Editing an antibody Fv against a lipocalin-like protein

The starting design is an antibody Fv that sits mainly against the strands of its target, a lipocalin-like domain-containing protein from Alphaproteobacteria. No binder here was made or tested; all structures and binding effects are predicted.

Target: MASPVSGGWHRIETREEFVDAFADKPLVDEGIHFILTADGRISGSVDKQPFSGKWYWSDGYFCRTVCLDGEDLGQDCEIIERRGYQMRYTREKGSGDTSIVEIKLP

Starting design: VH: QVQLVQSGAEVKKPGASVKVSCKASGYTFTSYEINWMRQAPGQGLEWMGWIIILDGTTKYADKFQGRVTFTLDTSISTAYMELSRLRSDDTAVYYCARATKSNRSFDYWGQGTLVTVSS VL: DVVMTQSPLSLPVTLGQPASISCRSSQSLKGFDGSLNVHWYLQKPGQSPQLLIYKISNRASGVPDRFSGSGSGTDFTLKISRVEAEDVGVYYCMQAAKLPRTFGQGTKLEIK

Here is the predicted structure of the unmutated complex.
């Protein structure tokens, strides 16, 4: 029996776990909306500006390349954590900025 | 209407600690981040760090690591900044500001809290 | 740390004339929203800073259209098409692409 971890975050360490948790679901926060497809594509918007990109899983990290408003944002590998419907991602393999989004339920 | 109201001015001796409060109103407190800045007399702005209200995650600028602590009381929509082992060059106006999650702009600032450290 | 360098640091201007403030980053902010997450603040005398421009070129709510921002890469500019008395204060650029967040030194705008 798995109990929800109140207040705690679970680090996602495999591609399969990541896909099961977050793939093909809208992920949202204020001014942020994106979808990560199971086959490694990214689409969405930030502050009403569209972005697209690709992702792959490597050694316990979510790695992505993204183009925002026509500008290439480069590659980053990020720590991904789950808490219920929430995804927390910390850039630069844990040393960079942290963001939290959640799955938008119908 | 969004408002951040900070605690009043403080006078401290070197070696003491100070705790500045920042009470938020007019918006959903957990939907934004709080950043802390300071401004020494006649000087520019310096970022001290941030706290994500939703889960309490903090990041401190390296200069303040080990001396600064950010805390929350979400029941009263209040963030706190505590700076310990004060020295005279910590004399400054301290500001809180909320940051948007998508671009980290500081769209609303507290009124500032003067902390004077003198012997 | 990213250093943000403003020029000029002191900007006396005749009322009604244009003003321009430059901000230059020590490294490219391209990558993690870097070139998009450069913001400008105005600190009027005796007041807290207020957001003027976010993401290089977007005016914050209530900011007059005589203010505009532009830039890319490492070079960013704030322009005021016609300076008014209420524009007096210190202007700061800030980058929010990298940690720590860093501000320029400030540009003090005065009416001469």
């Amino acid at each position: 029996m798995a109990s929800p971890v109140s207040g705690g975050w679970h680090r996602i360490e495999t591609r399969e776990e990541f896909v099961d948790a977050f793939a093909d679901k809208p992920l949202v926060d204020e001014g942020i909306h994106f979808i990560l497809t199971a086959d490694g594509r990214i689409s969405g918007s930030v502050d009403k500006q569209p972005f697209s990109g690709k992702w792959y899983w490597s050694d316990g990290y979510f790695c992505r390349t993204v183009c925002l408003d026509g500008e290439d944002l480069g590659q980053d590998c990020e720590i991904i954590e789950r808490r219920g419907y929430q995804m927390r991602y910390t850039r630069e393999k844990g040393s960079g900025d942290t963001s939290i989004v959640e799955i938008k339920l119908p | 209407q969004v408002q951040l109201v900070q605690s009043g001015a403080e006078v401290k001796k070197p070696g003491a600690s100070v705790k500045v409060s920042c009470k938020a109103s007019g918006y959903t407190f957990t939907s934004y981040e709080i950043n802390w800045m300071r401004q020494a007399p006649g000087q520019g702005l310096e970022w001290m760090g941030w706290i994500i209200i939703l889960d309490g995650t903090t990041k401190y600028a390296d200069k303040f690591q080990g001396r600064v602590t950010f805390t929350l009381d979400t029941s009263i929509s209040t963030a706190y900044m505590e700076l310990s082992r004060l020295r005279s060059d910590d004399t400054a106006v301290y500001y809180c500001a909320r940051a948007t999650k998508s671009n980290r702009s500081f769209d609303y600032w507290g009124q500032g809290t003067l902390v004077t450290v003198s012997s | 740390d990213v250093v943000m360098t403003q020029s000029p640091l002191s900007l006396p201007v005749t009322l009604g004339q244009p003003a321009s403030i430059s901000c230059r980053s020590s490294q490219s902010l391209k990558g993690f929203d870097g070139s998009l997450n450069v913001h400008w603040y105005l600190q009027k005398p005796g007041q807290s800073p207020q957001l003027l421009i976010y993401k290089i070129s977007n005016r914050a709510s209530g900011v007059p259209d005589r203010f505009s921002g532009s830039g890319s890469g490492t070079d960013f500019t704030l322009k005021i098409s016609r300076v008014e008395a209420e524009d007096v204060g210190v202007y700061y650029c800030m980058q929010a692409a990298k940690l720590p967040r860093t501000f320029g030194q400030g540009t003090k705008l005065e009416i001469k």

H: and L: mark heavy- and light-chain residues, and unprefixed residues belong to the target. Numbering runs sequentially along each chain, not by an antibody scheme. CDR-H2 lies against W9, R88, T98 and I100, while CDR-H3 reaches D29, I32 and D47. CDR-L1 rests on D76 and E92, CDR-L2 meets D47, and CDR-L3 covers G96 and D97. Each candidate is made from, and compared with, the working design, meaning the best so far.

The H:L54→R + H:S102→T + H:N103→L candidate, modelled with the target, is seemingly a much weaker binder. Originally H:L54 lies against I100, H:S102 touches I32, and both H:S102 and H:N103 hydrogen-bond to D47. A leucine side chain cannot make that bond, which may contribute, but no reliable pose emerges to show it.

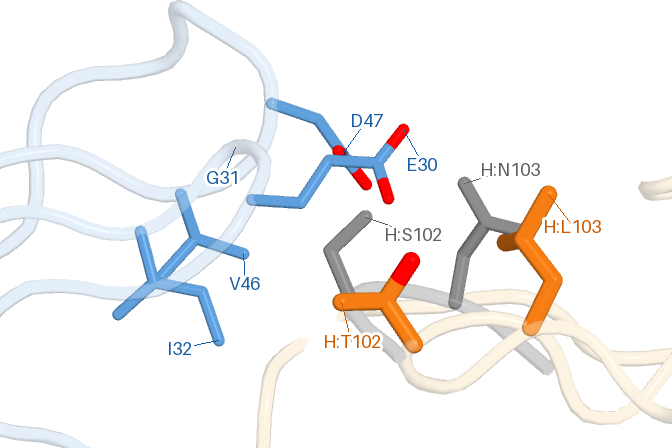
H:S102→T + H:N103→L near I32 and D47, with old side chains gray, new ones orange and target residues blue. Here and below, any dashes link polar atoms that lie close in one sampled model; a bond that most other predictions lack is treated as absent in the text.

H:T57→D + L:F32→N is a large predicted regression from the working design. H:T57 hydrogen-bonds to R88, and L:F32 rests on D76 and E92. Aspartate might seem a natural partner for R88, but the candidate cannot be placed with confidence, so the cause remains open.

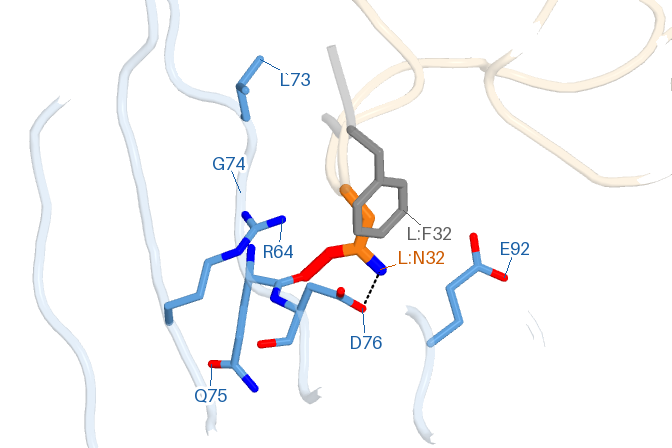
L:F32→N near L73, D76 and E92.

H:K101→N + H:N103→S + L:L99→I is likely a major setback for predicted binding. The original residues form a salt bridge with D29, hydrogen-bond to D47 and cover G96 and D97, respectively. Losing the positive charge beside D29 is one plausible cost, though the new pose is uncertain.

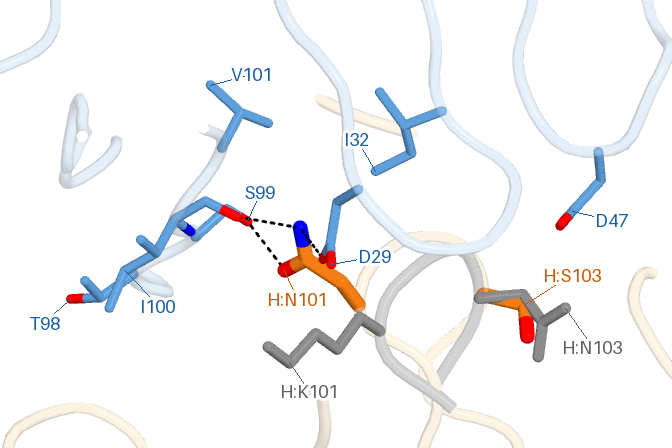
H:K101→N + H:N103→S near D29, I32 and D47.

The L:A97→R candidate appears, as modelled, to bind far more weakly. L:A97 only grazes D97, and the arginine version has no dependable pose. A long side chain may simply not fit here, even with an acidic residue nearby.

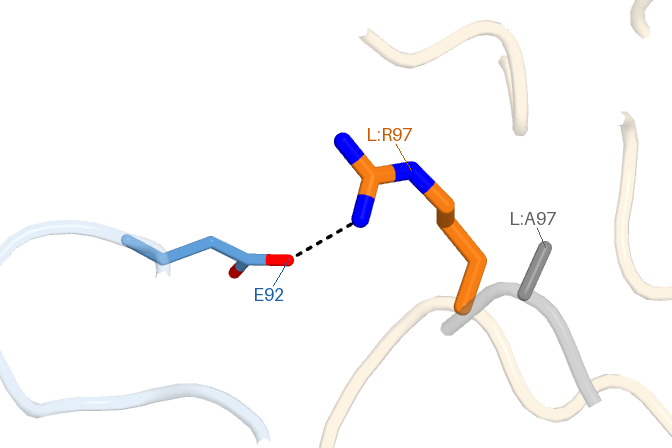
L:A97→R near E92.

L:D33→E is a predicted improvement and becomes the working design. The aspartate merely brushes L68 and L73, whereas glutamate forms salt bridges with R64 and R91 and lies along R91. Its extra methylene probably brings the charge within reach of these arginines, outweighing repulsion from nearby D76 and E78. Elsewhere, H:R104 gains contact with D97 and a hydrogen bond to S99.

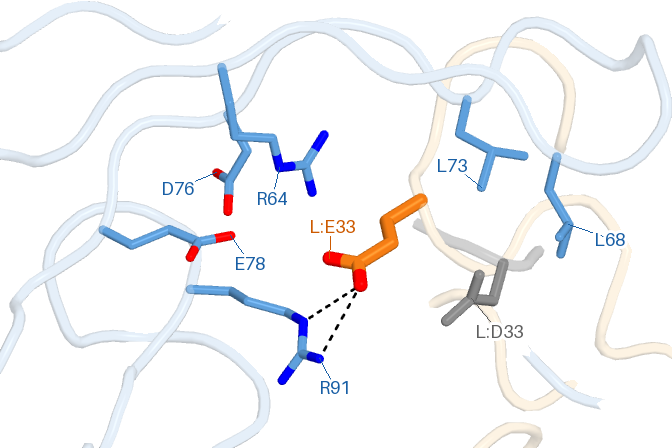
L:D33→E near R64, D76, E78 and R91.

H:R104→Y + L:F32→Q is likely an improvement in predicted binding, and both edits are kept. H:R104 hydrogen-bonds to S99 and the T98 backbone but holds its positive charge close to R91. Tyrosine gives up those bonds, stays against D97 and hydrogen-bonds to R91. L:F32, by now only skimming L73, gives way to a glutamine whose backbone bonds to that of L73, and H:W50 gains a hydrogen bond to D97. Relief of charge repulsion may help, although neither edit is tested alone.

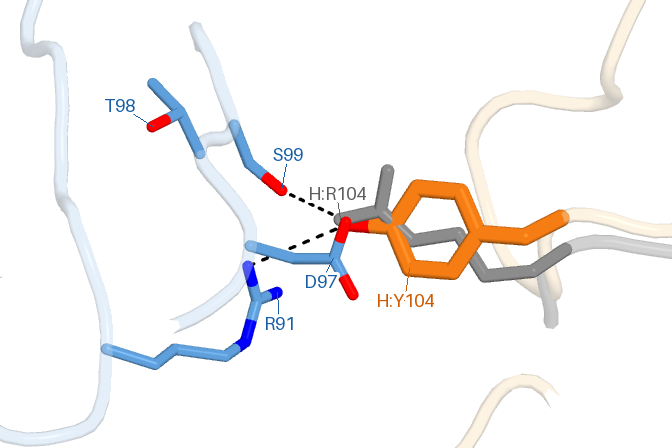
H:R104→Y near R91, D97, T98 and S99.

The H:S102→V + L:G31→H + L:S35→F candidate, modelled in the complex, is seemingly a stronger binder and is carried forward. Valine trades the serine's hydrogen bond to D47 for packing that extends from I32 to G31, V46 and D47. L:G31 and L:S35 hardly meet the target. In their place, L:H31 hydrogen-bonds to the D72 backbone and, through its own backbone, to E71, while L:F35 covers L68, E71 and L73. L:K98 gains a salt bridge with E92 and L:E33 is no longer close to D76, though the H:Y104–R91 and L:Q32–L73 bonds disappear. Burying more nonpolar surface plausibly explains the joint gain.

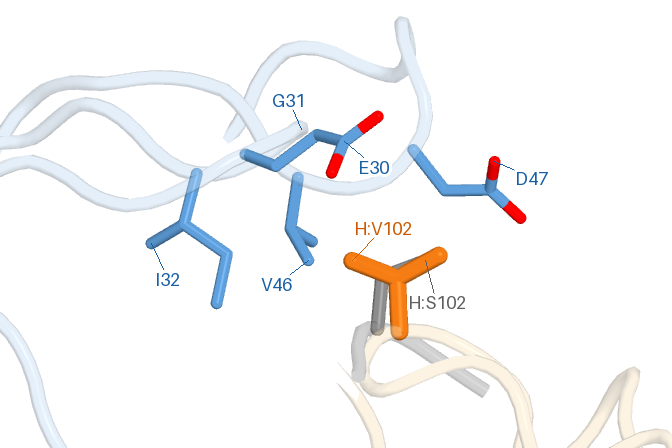
H:S102→V near G31, I32, V46 and D47.

H:V102→S + H:Y104→L + L:H31→K is computed as a steep regression from the working design. Serine recovers its hydrogen bond to D47 but leaves G31, I32 and V46. Leucine scarcely reaches D97, and lysine loses the bonds to E71 and D72. Added contact between H:Y32 and E30 apparently cannot offset these combined losses.

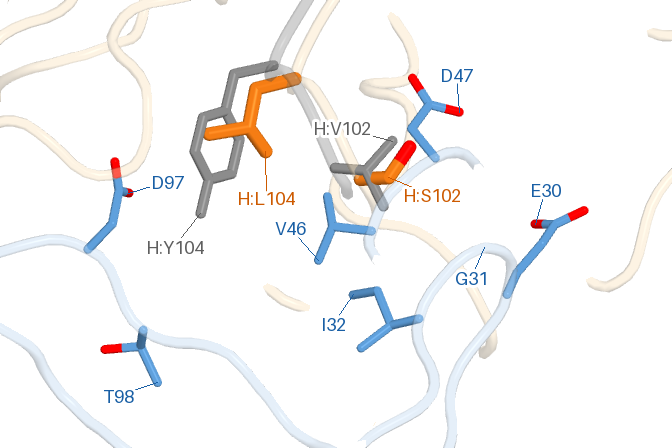
H:V102→S + H:Y104→L near I32, V46, D47 and D97.

H:S31→R + L:K55→G is likely a setback for modelled binding. H:S31 has no stable contact, and arginine only grazes D29 and E30. Glycine removes the packing and salt bridge between L:K55 and D47, a plausible cost. Contacts also shift elsewhere, including a new L:K30–E71 salt bridge and a lost L:H31–D72 bond, so the cause is not isolated.

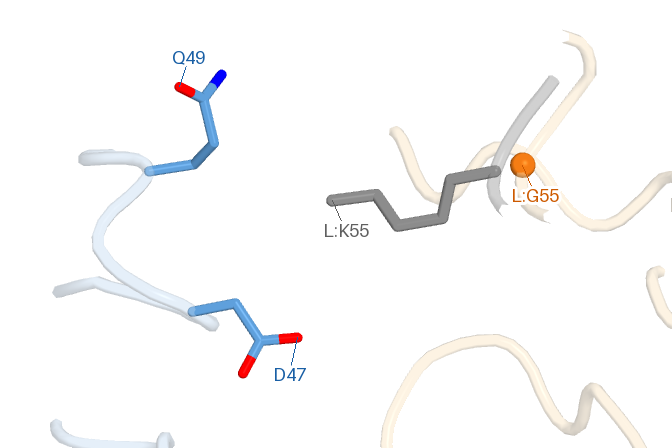
L:K55→G near D47 and Q49.

The H:Y32→W + L:F35→Y + L:L99→Y candidate is modelled as a much weaker binder. Tryptophan makes fuller contact with E30, and L:Y99 covers G96 and D97 as leucine does. L:Y35 keeps E71 but loses L68 and L73, suggesting that a hydroxyl suits this leucine patch poorly, though the other edits may contribute.

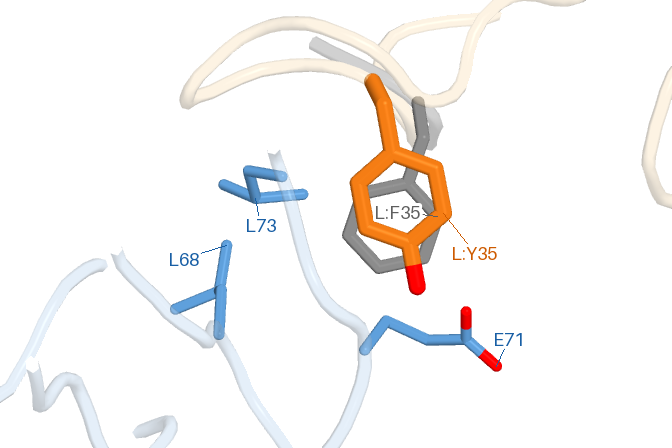
L:F35→Y near L68, E71 and L73.

H:D55→E + L:Q32→M + L:R101→Y is a severe predicted regression. In the working design, H:D55 hydrogen-bonds to W9, pairs with R88 and touches I100, L:Q32 brushes L73, and L:R101 pairs with D97. No trustworthy pose results. Lengthening a well-placed aspartate and removing a positive charge could each be harmful.

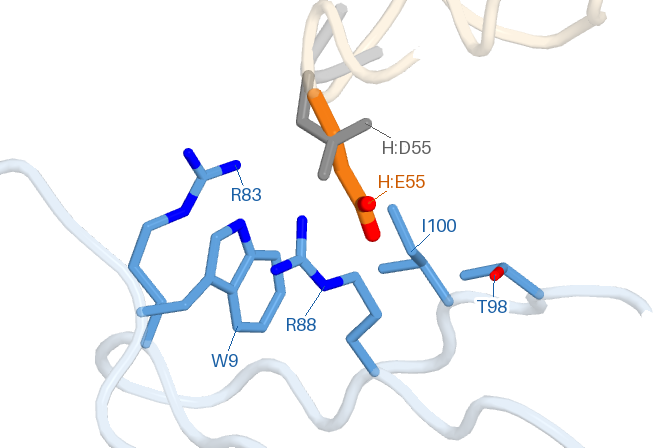
H:D55→E near W9, R88 and I100, with the candidate overlaid on the earlier design's pose.

L:F35→L + L:K98→Q + L:L99→F is likely a large setback for computed binding. L:L35 meets Q49 instead of L68, E71 and L73, glutamine loses the E92 salt bridge, and L:F99 only skims E92, S95 and G96, leaving D97. L:H31 and L:E33 also lose contacts while H:Y104 and L:Q32 pick up R91, which suggests a broader shift in fit.

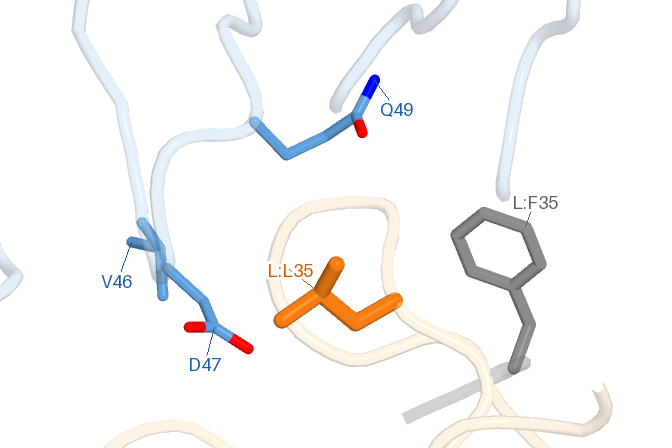
L:F35→L near V46, D47 and Q49, with the old binder overlaid on the new pose.

The H:K59→T + H:Y104→F + L:R101→S candidate seems, when modelled, to bind far more weakly. H:K59 hydrogen-bonds to the S95 backbone, while H:Y104 and L:R101 both engage D97. The new pose is unresolved. Serine cannot replace the L:R101 salt bridge, but its share of the loss is unknown.

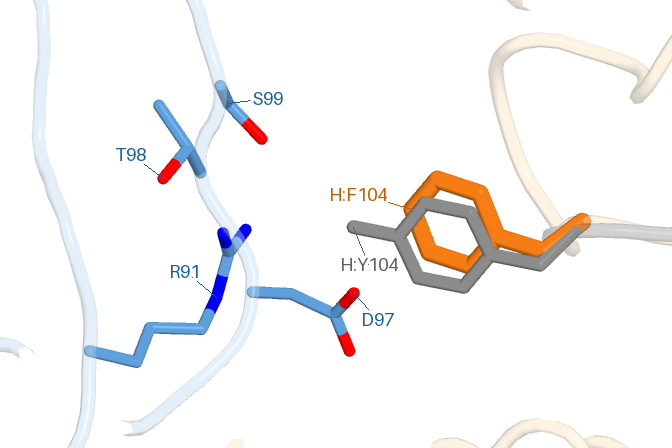
H:Y104→F near R91 and D97, with the candidate overlaid on the earlier design's pose.

H:T57→Y is a predicted regression from the working design. Threonine hydrogen-bonds to R88, whereas tyrosine leans on T98 instead. This lone edit suggests that the short polar contact is worth more here than aromatic packing.

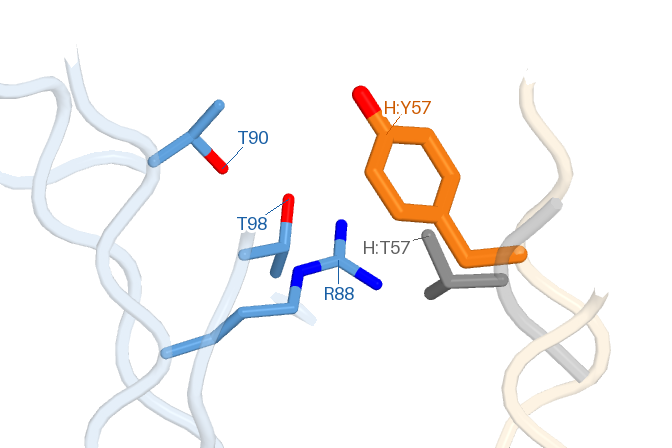
H:T57→Y near R88, T90 and T98.

H:Y104→N + L:F35→Y is expected to be a major setback. Asparagine retains little of the tyrosine's contact with D97. L:Y35 still covers E71 and L73 but exchanges packing against L68 for a hydrogen bond to its backbone, and the L:K98–E92 salt bridge is lost. Reduced packing at either edited position could be responsible.

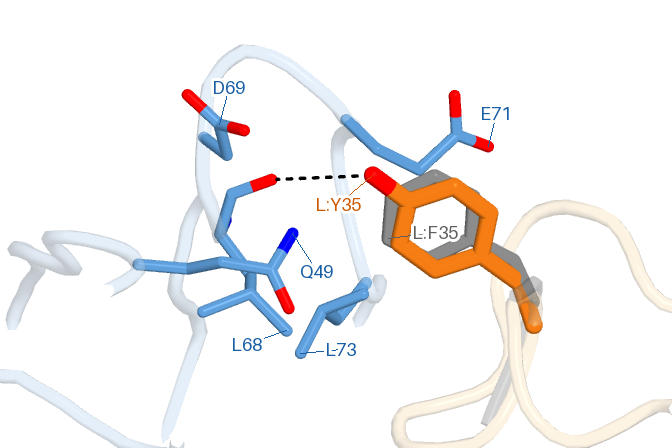
L:F35→Y near L68, D69, E71 and L73.

The best design overall carries H:S102→V + H:R104→Y + L:G31→H + L:F32→Q + L:D33→E + L:S35→F. It is predicted to bind far better than the starting design, with a confidently modelled interface.

Final design: VH: QVQLVQSGAEVKKPGASVKVSCKASGYTFTSYEINWMRQAPGQGLEWMGWIIILDGTTKYADKFQGRVTFTLDTSISTAYMELSRLRSDDTAVYYCARATKVNYSFDYWGQGTLVTVSS VL: DVVMTQSPLSLPVTLGQPASISCRSSQSLKHQEGFLNVHWYLQKPGQSPQLLIYKISNRASGVPDRFSGSGSGTDFTLKISRVEAEDVGVYYCMQAAKLPRTFGQGTKLEIK

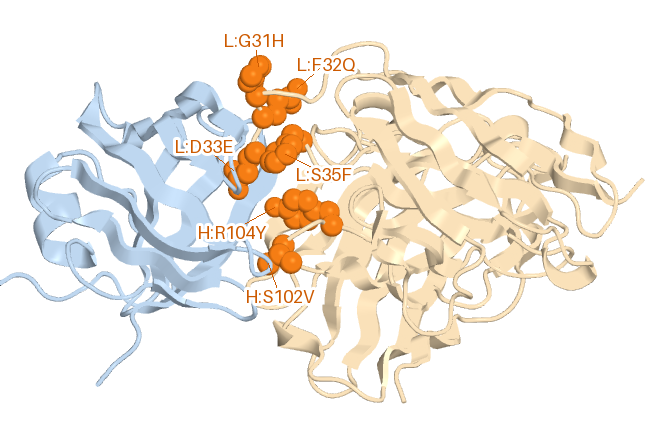
The final complex, with the target pale blue, the binder pale orange and side chains that differ from the start as orange spheres.

The predictions favor a binder that meets this target's charges with side chains of suitable reach. The clearest case is L:E33, which pairs with R64 and R91 where aspartate does not. The favored interface also pairs H:D55 with R88, H:K101 with D29, L:K55 with D47, L:K98 with E92 and L:R101 with D97. Hydrogen bonds come from the small H:T57 at R88, H:N103 at D47, H:K59 at S95 and L:H31 at E71 and D72.

For packing, they favor compact, nonpolar H:V102 against I32 and V46, aromatic H:Y104 against D97 and L:F35 over L68 and L73, with aliphatic H:I52, H:L54 and L:L99 retained. These preferences are less certain, because they rest on grouped edits and H:I52 is never varied. The predictions argue against arginine at L:97 and tyrosine at H:57 and, more tentatively, against removing salt bridges, placing positive charge beside R91, or exchanging L:F35 for tyrosine or leucine.